The target is the MATH domain of maternal effect lethal 26, from Caenorhabditis elegans.

Target sequence: KVQHTWTVKNFSHCYQEYLENFVYLQRGDEQLTWSIKIYPKGNGENNKDFVFLCLNRVINNNVKAGKIGFKSQFKLRTAENKDIEMRIHPNPSHSDYVSYIKRDVLFPQIMPRDMIIVNVEI

Starting minibinder sequence: SEEEEDEESLSSSERLMYMLLRALENIEDPEEQEELYELLADMASNNPSASASLRRRLRAFRRRQ

Predicted starting complex, target first:
Amino acid sequence: KVQHTWTVKNFSHCYQEYLENFVYLQRGDEQLTWSIKIYPKGNGENNKDFVFLCLNRVINNNVKAGKIGFKSQFKLRTAENKDIEMRIHPNPSHSDYVSYIKRDVLFPQIMPRDMIIVNVEI
Amino acid sequence: SEEEEDEESLSSSERLMYMLLRALENIEDPEEQEELYELLADMASNNPSASASLRRRLRAFRRRQ
């Protein structure tokens, strides 16, 4: 089991399509890797109304996607450590999670600090 | 896997739409299903990079509802 915290500052000024951070879990001699992605401006020009948050397993060239028995959860918090409610949709067969929230619901909650804290437990 | 080759050729936005589609297919609550379906349908209609395959799966999902 691993817990990971990612603090994203200056969230409203993110111009990248997505921001990415990694979570590592050492299991015996094997290191397992998950990617956390945040899409601060939705899915491109035509869907700017939403923020998306994704957790997915990173597969290298020598490891094919397979069934993974890990339970993963993530949660979003403000700078004041208050929970931000998001719809979270697990995909157990791929160990993936996707979540979304409207920007006009999210941004009033995080201003003026303009900071999001992402907590992941695997 | 649903074809690593297809995912490698996908744009970042199309990958996100496929993740949302997979989530949609696993939701049991009808209200949550409708909410995500409407979001995903809007994304697909407004994004020219959305593949024909994704659009077909989305239409097929709607017909089953």
């Amino acid at each position: 089991k691993v817990q990971h915290t990612w603090t994203v500052k200056n969230f409203s000024h993110c111009y990248q399509e997505y921001l990415e951070n990694f979570v590592y879990l050492q299991r015996g001699d094997e290191q397992l890797t998950w990617s956390i992605k945040i899409y601060p401006k939705g899915n491109g020009e035509n869907n700017k109304d939403f923020v998306f948050l994704c957790l997915n397993r990173v597969i290298n060239n020598n490891v094919k996607a397979g069934k993974i028995g890990f339970k993963s959860q993530f949660k979003l918090r403000t700078a004041e450590n208050k929970d931000i409610e998001m719809r979270i949709h697990p995909n157990p067969s791929h160990s993936d999670y996707v979540s979304y929230i409207k920007r006009d619901v999210l941004f009033p909650q995080i201003m003026p600090r303009d900071m999001i804290i992402v907590n992941v437990e695997i | 896997s649903e074809e690593e080759e297809d995912e490698e050729s996908l744009s970042s936005s199309e990958r996100l739409m496929y993740m949302l589609l997979r989530a949609l297919e696993n939701i049991e609550d009808p209200e949550e299903q409708e909410e995500l379906y409407e979001l995903l349908a809007d994304m697909a209609s407004n994004n020219p990079s959305a593949s024909a395959s994704l659009r077909r799966r989305l239409r097929a999902f709607r017909r089953r509802q």

Every structure here is predicted, and the binding outcomes are computed from those structures rather than measured.

In trial 1, assuming the binder acquires Ser12Ala, Met19Gln, Met43Ile and Asn46Glu, the complex is predicted to be about as stable as before. On binder helix 2, Ala12 gives up serine's side-chain hydrogen bonds to target Glu17 and Tyr39, while Gln19 trades packing against target Cys54 and Asp96 for a hydrogen bond to Asn56. On helix 3, Ile43 loses target Phe52, and the Glu46 backbone bonds to target Asn46. These changes may cancel, and the starting design remains the running best.

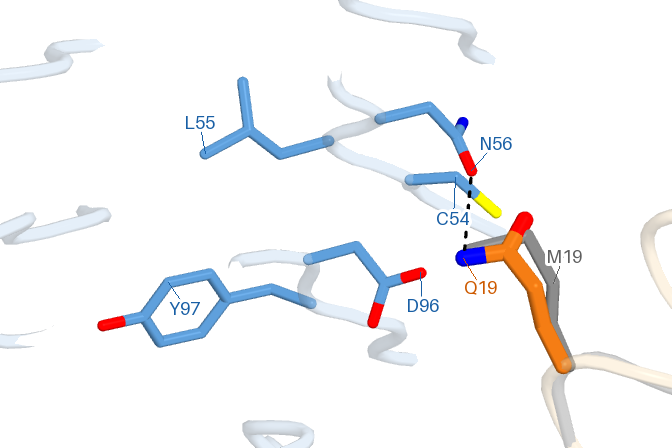
Met19Gln near target Cys54, Asn56 and Asp96, with the old side chain in gray, the new one in orange and target residues in blue. Each close-up shows one of several predicted models, with close polar atoms joined by dashes; a bond that most other predictions lack is treated as absent in the text.

Trial 2 combines Met17Gln, Met19Val and Arg22Gln, which are predicted to leave complex formation essentially unaffected. All sit on helix 2. Position 17 is marginal either way, the shorter Val19 loses target Cys54 and Asp96, and Gln22 loses target His94. That packing seems dispensable here, but the substitutions are not kept.

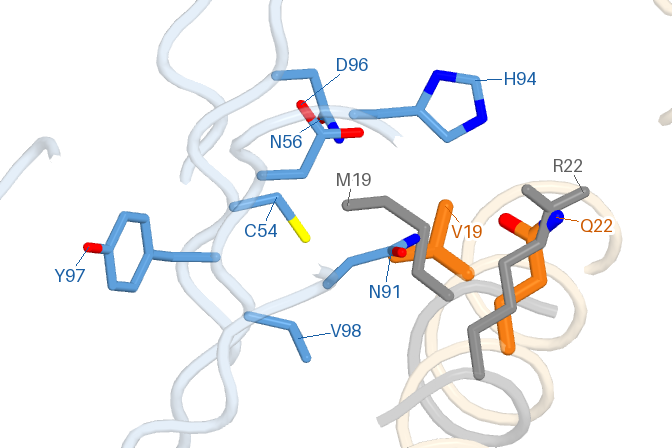
Met19Val and Arg22Gln with target Cys54, Asn91, His94, Asp96 and Val98.

Trial 3's Ser12Ala, Met19Gln and Leu39Met variant is expected to gain a little affinity. Ala12 loses its hydrogen bonds but still rests against target Tyr18. Gln19 lies against target Cys54 and Val98 while bonding to Asn56, so glutamine may suit this partly polar patch. On helix 3, Met39 meets the same target aromatics as leucine did: Phe50, Phe52 and Tyr100. No substitution is isolated, and all three enter the new running best.

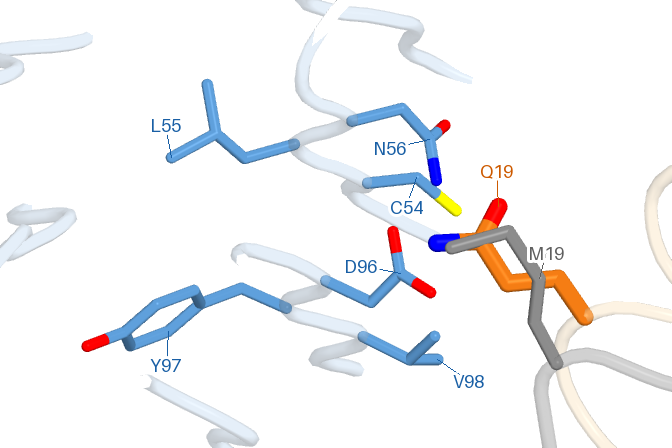
Met19Gln with target Cys54, Asn56 and Val98.

Trial 4 makes Met39Gln, Met43Ile and Asn47His, and in silico affinity declines sharply. No reliable bound arrangement emerges, so there are no new contacts to read. Met39 had faced the target's aromatic cluster, Met43 had touched target Asn43 and Phe52, and loop residue 47 was peripheral. A polar amide among aromatic rings is a plausible cause, since it would shed water with little in return.

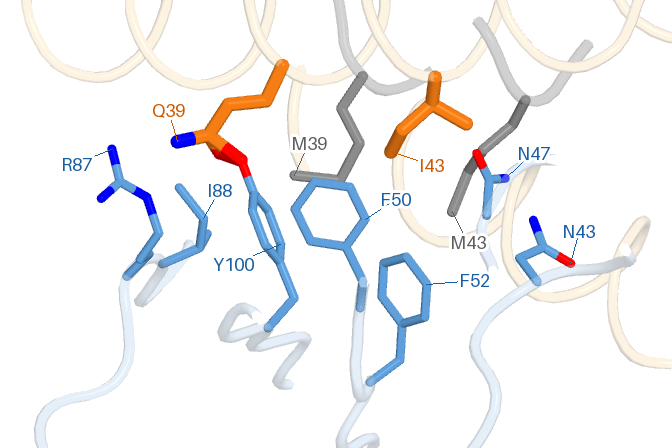
Met39Gln and Met43Ile with target Asn43, Phe50, Phe52 and Tyr100.

In trial 5, the Gln19Met, Met43Ile, Asn46Glu and Asn47Arg variant is predicted to bind about as well as the running best, which stays. Met19 replaces the hydrogen bond to target Asn56 with packing, and Arg47 bonds to target Asn43. Glu46 engages target Asn46 but brings its negative charge near target Asp49, perhaps offsetting the gains.

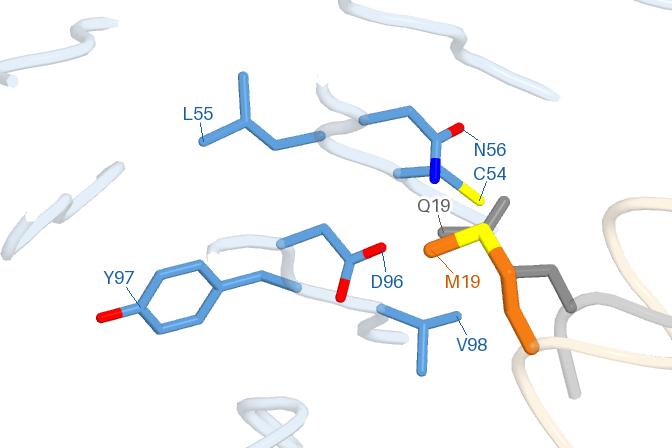
Gln19Met with target Cys54, Asn56 and Asp96.

For trial 6, with Ile27Tyr, Glu32Ser and Asp42Arg, the computed binding verdict is steady. In the binder loop, Tyr27 leaves target His89 for Pro90 and the Ile88 backbone. On helix 3, Ser32 reduces a salt bridge with target Arg87 to a hydrogen bond, while Arg42 bonds to target Asn46 and Asn47. The exchange looks even, and nothing is carried forward.

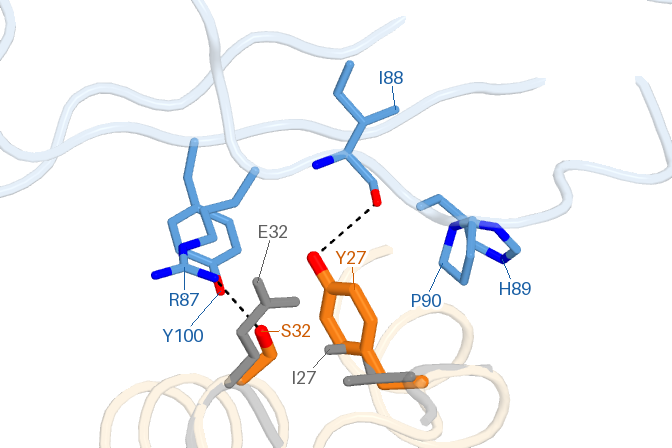
Ile27Tyr and Glu32Ser with target Arg87, Ile88, His89 and Pro90, the old binder overlaid on the new pose.

If the binder takes on Met43Ile, Asn46Glu and Asn47His in trial 7, the modelled complex is about as stable as before. Ile43 shifts from target Asn43 and Phe52 to target Asn46 and Asn47, and His47 also touches target Asn46. Glu46 again sits near the like charge of target Asp49. The added loop contacts bring no net benefit, and the running best stands.

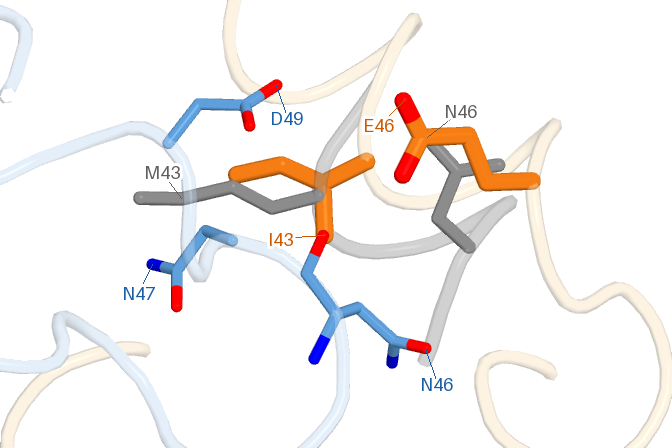
Met43Ile and Asn46Glu with target Asn46, Asn47 and Asp49.

Trial 8's Met17His, Leu20Met, Leu36Val and Met39Leu are predicted to disfavor complex formation. His17 gains a hydrogen bond to target Asn47, Met20 extends to target Tyr100, and Leu39 keeps the aromatic contacts. However, the smaller Val36 on helix 3 swaps target Tyr100 for His89, and binder Ser13, Leu16 and Met43 all lose interactions with target Asn43. The repacked helices may fit less well, though no single substitution can be blamed.

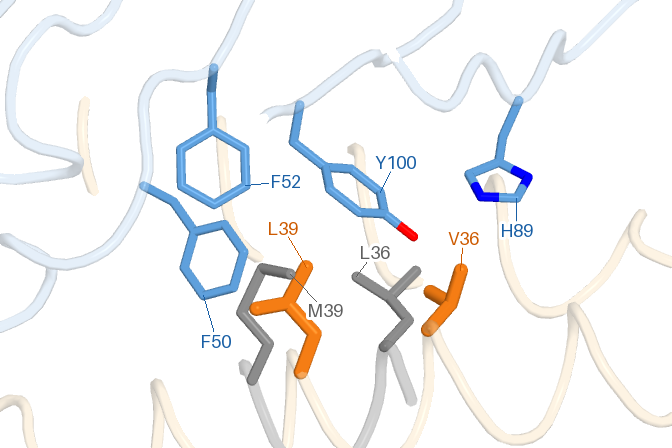
Met39Leu and Leu36Val with target Phe50, Phe52, His89 and Tyr100.

In trial 9, the Arg15Gln, Met39Phe and Asp42Asn variant is expected to gain affinity. On helix 2, Arg15 had put a positive charge beside target Lys37, whereas neutral Gln15 accepts a hydrogen bond from it. Phe39 offers a rigid aromatic face to target Phe50, Phe52 and Tyr100. Asn42 contacts target Asn46, where aspartate had only grazed target Asn47. Relieved repulsion and better packing could both contribute, and this set becomes the running best.

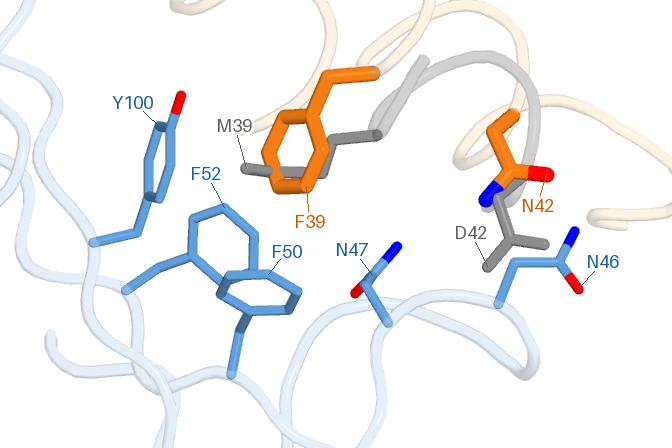
Met39Phe and Asp42Asn with target Asn46, Phe50, Phe52 and Tyr100.

Trial 10 introduces Asn26Arg, Ile27Glu and Asn47His, and computed affinity declines relative to the running best. At the end of helix 2, Arg26 keeps a hydrogen bond to target Asn91 and adds one to the Pro90 backbone. Glu27, like isoleucine, only brushes target His89. His47 loses asparagine's bond to the target Asn43 backbone, and binder Ser13, Asn42 and Met43 also lose contacts along that target loop, which may explain the decline.

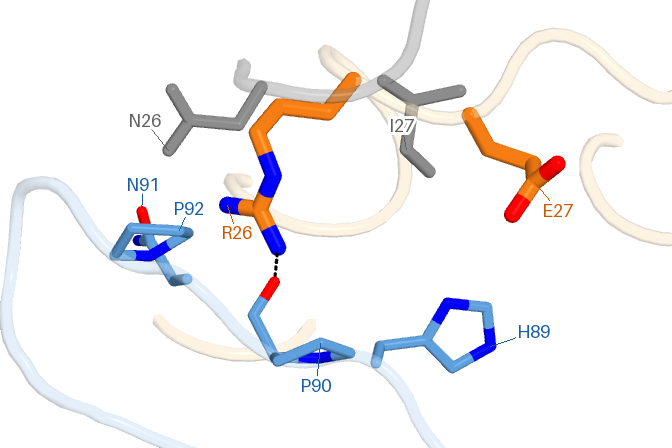
Asn26Arg and Ile27Glu with target His89, Pro90, Asn91 and Pro92.

Trial 11's Asp6Glu, Ile27Glu, Asn46Glu and Asn47His variant is predicted to bind about as avidly as the running best. Position 6 on helix 1 stays out of contact, Glu27 bonds to target His89, and His47 leans on target Asn43. Previously unengaged, position 46 now packs and hydrogen-bonds along target Gly44 to Asn46. Lost hydrogen bonds from binder Gln19, Asn42 and Ser45 may balance this, and the set is not kept.

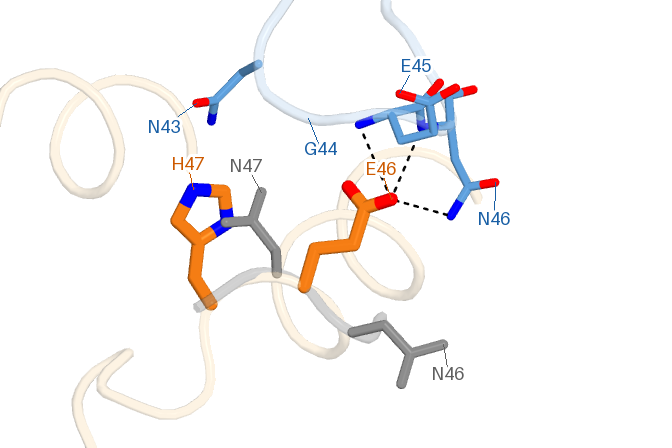
Asn46Glu and Asn47His with target Asn43, Gly44, Glu45 and Asn46.

For trial 12, with Glu7Asn, Leu16Ser, Phe39Tyr and Asn47Glu, the predicted binding verdict is much worse. The binder cannot be placed with confidence. Leu16 on helix 2 had nestled against target Tyr39, Asn43 and Phe52, and serine removes most of that nonpolar bulk. Tyrosine at binder position 39 also adds a hydroxyl that may be hard to bury. Either could matter, as could replacing the asparagine that bonded to target Asn43.

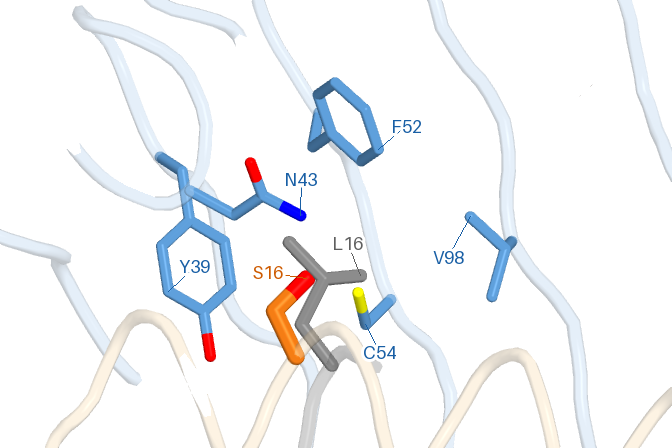
Leu16Ser with target Tyr39, Asn43 and Phe52.

Trial 13 combines Glu8Pro, Leu16Ser and Met43Leu, which are predicted to strongly disfavor complex formation. Again there is no trustworthy bound structure. The recurrence of Leu16Ser suggests that leucine's packing matters. Still, proline could disrupt helix 1, where Glu8 had only skimmed target Asn60, and Leu43 may not reproduce methionine's fit against target Asn43, Asn47 and Phe52.

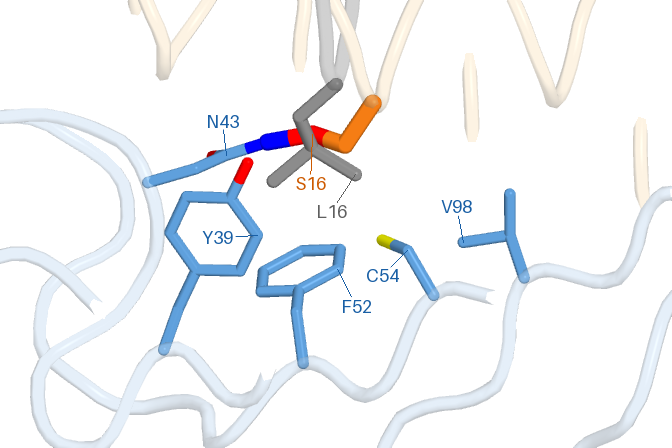
Leu16Ser among target Tyr39, Phe52, Cys54 and Val98.

In trial 14, the Glu7Phe, Ile27Glu, Asn46Glu and Asn47His variant is expected to gain affinity, and it becomes the running best. Phe7 on helix 1 rests against target Asn56, whereas glutamate had no lasting contact. Glu27 bonds to target His89, Glu46 grips target Gly44 to Asn46, and His47 bonds to target Asn43. Trial 11 shares those three substitutions without a gain, which points toward Phe7, although that variant also differs at position 6.

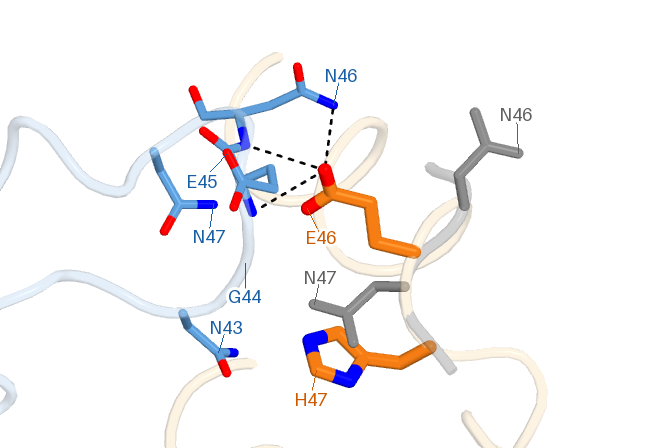
Asn46Glu and Asn47His with the target loop from Asn43 to Asn47.

Trial 15 makes Glu8Leu, Ser13Leu, Asn26His and Glu27Thr, and in silico affinity falls far below the running best. Position 8 remains marginal. On helix 2, Leu13 merely touches target Asn43, to which serine had bonded through both backbone and side chain. His26 and Thr27 lose the hydrogen bonds to target Asn91 and His89. Losing polar anchors at both ends of the helix plausibly loosens it.

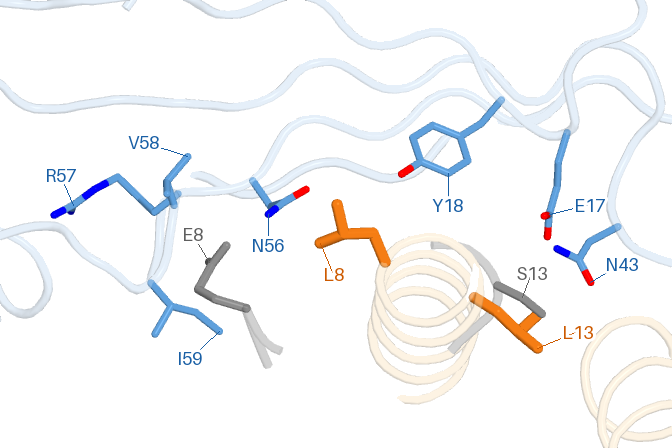
Ser13Leu and Glu8Leu with target Tyr18, Asn43, Arg57 and Ile59.

Trial 16's Glu5Ala, Ser9Lys and Asn26Arg variant is predicted to bind about as well as the running best, which is retained. Positions 5 and 9 on helix 1 have no persistent target contact before or after. Arg26 drops the hydrogen bond to target Asn91 and only skims that region, while binder Glu27 loses its bond to target His89. Those bonds therefore seem expendable here.

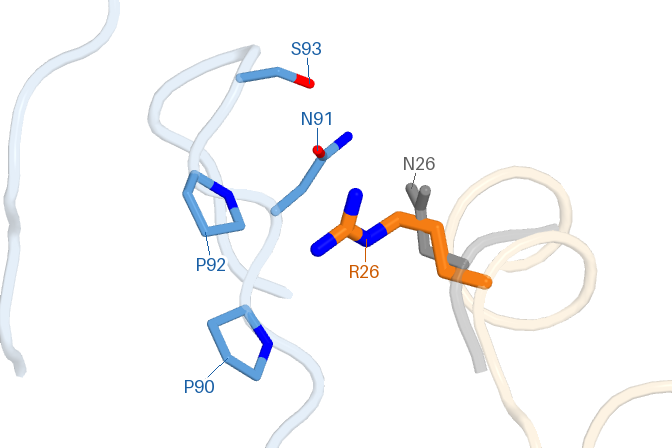
Asn26Arg with target Pro90, Asn91, Pro92 and Ser93.

Assuming the binder acquires Asn26Arg, Met43Ile and Ser49Glu in trial 17, the complex is predicted to be far less stable. Arg26 again loses its bond to target Asn91, and loop position 49 stays unengaged. Ile43 keeps target Asn43 but loses target Asn47 and Phe52. The shorter, branched side chain may fit this background poorly, but Met43Ile also appears in neutral trials, so the contacts do not fully explain the drop.

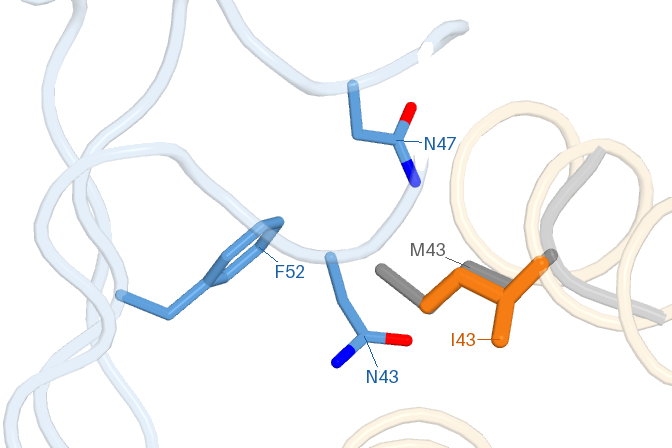
Met43Ile with target Asn43, Asn47 and Phe52.

For trial 18, with Asn26Arg, Ser45Arg and Arg63Ala, the computed binding verdict is steady, and the running best is unchanged. Arg26 now bonds to target Ser93 as well as Asn91. Arg45 on helix 3 only grazes target Asn46, and position 63 on helix 4 stays uninvolved. Losses elsewhere, including binder Glu35's salt bridge to target Arg87, may offset the gain.

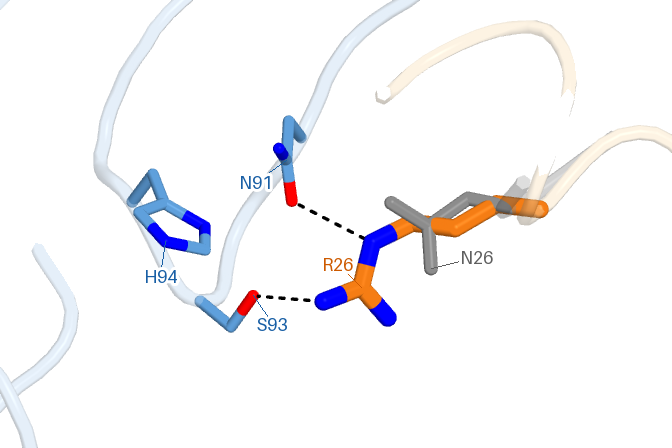
Asn26Arg with target Asn91, Ser93 and His94.

Trial 19's Leu16His, Arg22Thr and Leu36Ile are predicted to strongly disfavor complex formation. His16 keeps leucine's neighbors and even bonds to target Asn43, but burying a polar ring beside target Tyr39 and Phe52 may be costly. Thr22 loses target His94 and the salt bridge to Asp96, and Ile36 loses target Tyr100. Any of these could contribute.

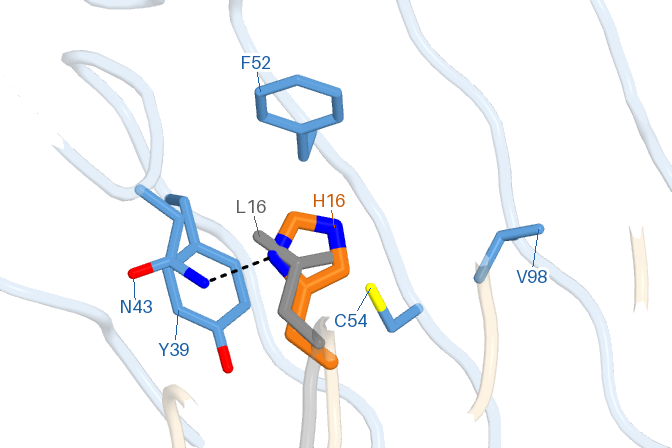
Leu16His with target Tyr39, Asn43, Phe52 and Cys54.

The overall best is the trial 14 design, which also inherits substitutions from trials 3 and 9. It is predicted to bind far better than the start, with moderate confidence in the modelled interface.

Final sequence: SEEEEDFESLSASEQLMYQLLRALENEEDPEEQEELYEFLANMASEHPSASASLRRRLRAFRRRQ

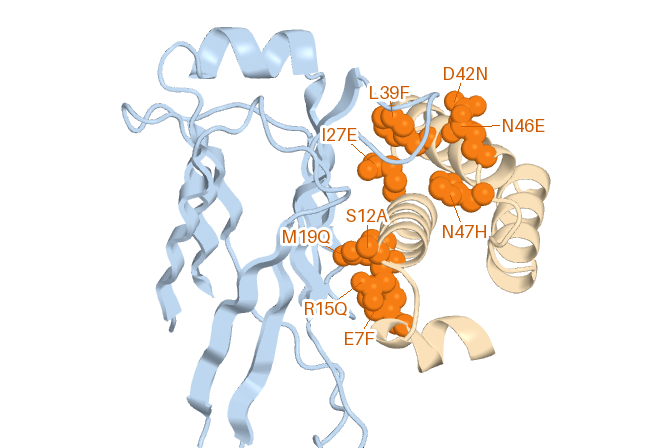
The whole final complex, with the target in pale blue, the binder in pale orange and side chains that differ from the start as orange spheres.

The predictions favor a nonpolar center on binder helices 2 and 3. Leu16 meets target Tyr39 and Phe52, Leu20 meets target Phe52 and Val98, and Leu36 meets target His89 and Tyr100. Phe39 sits among target Phe50, Phe52 and Tyr100, with flexible Met43 alongside. At the edges, the favored design has small Ala12 against target Tyr18 and aromatic Phe7 against target Asn56.

Around that center, the predictions favor matched polar partners: neutral Gln15 by target Lys37, Arg22 by target Asp96, and Glu35 by target Arg87. Binder Ser13, Glu46 and His47 supply hydrogen bonds to the target's Asn43 to Asn46 loop, though extra polar contacts often bring no computed gain.

Because the substitutions come in groups, the warnings are inferences. The clearest is to avoid polar side chains at binder positions 16 and 39. The predictions also argue for caution in replacing Ser13, putting valine or isoleucine at position 36, or changing Met43 once Phe39 is in place.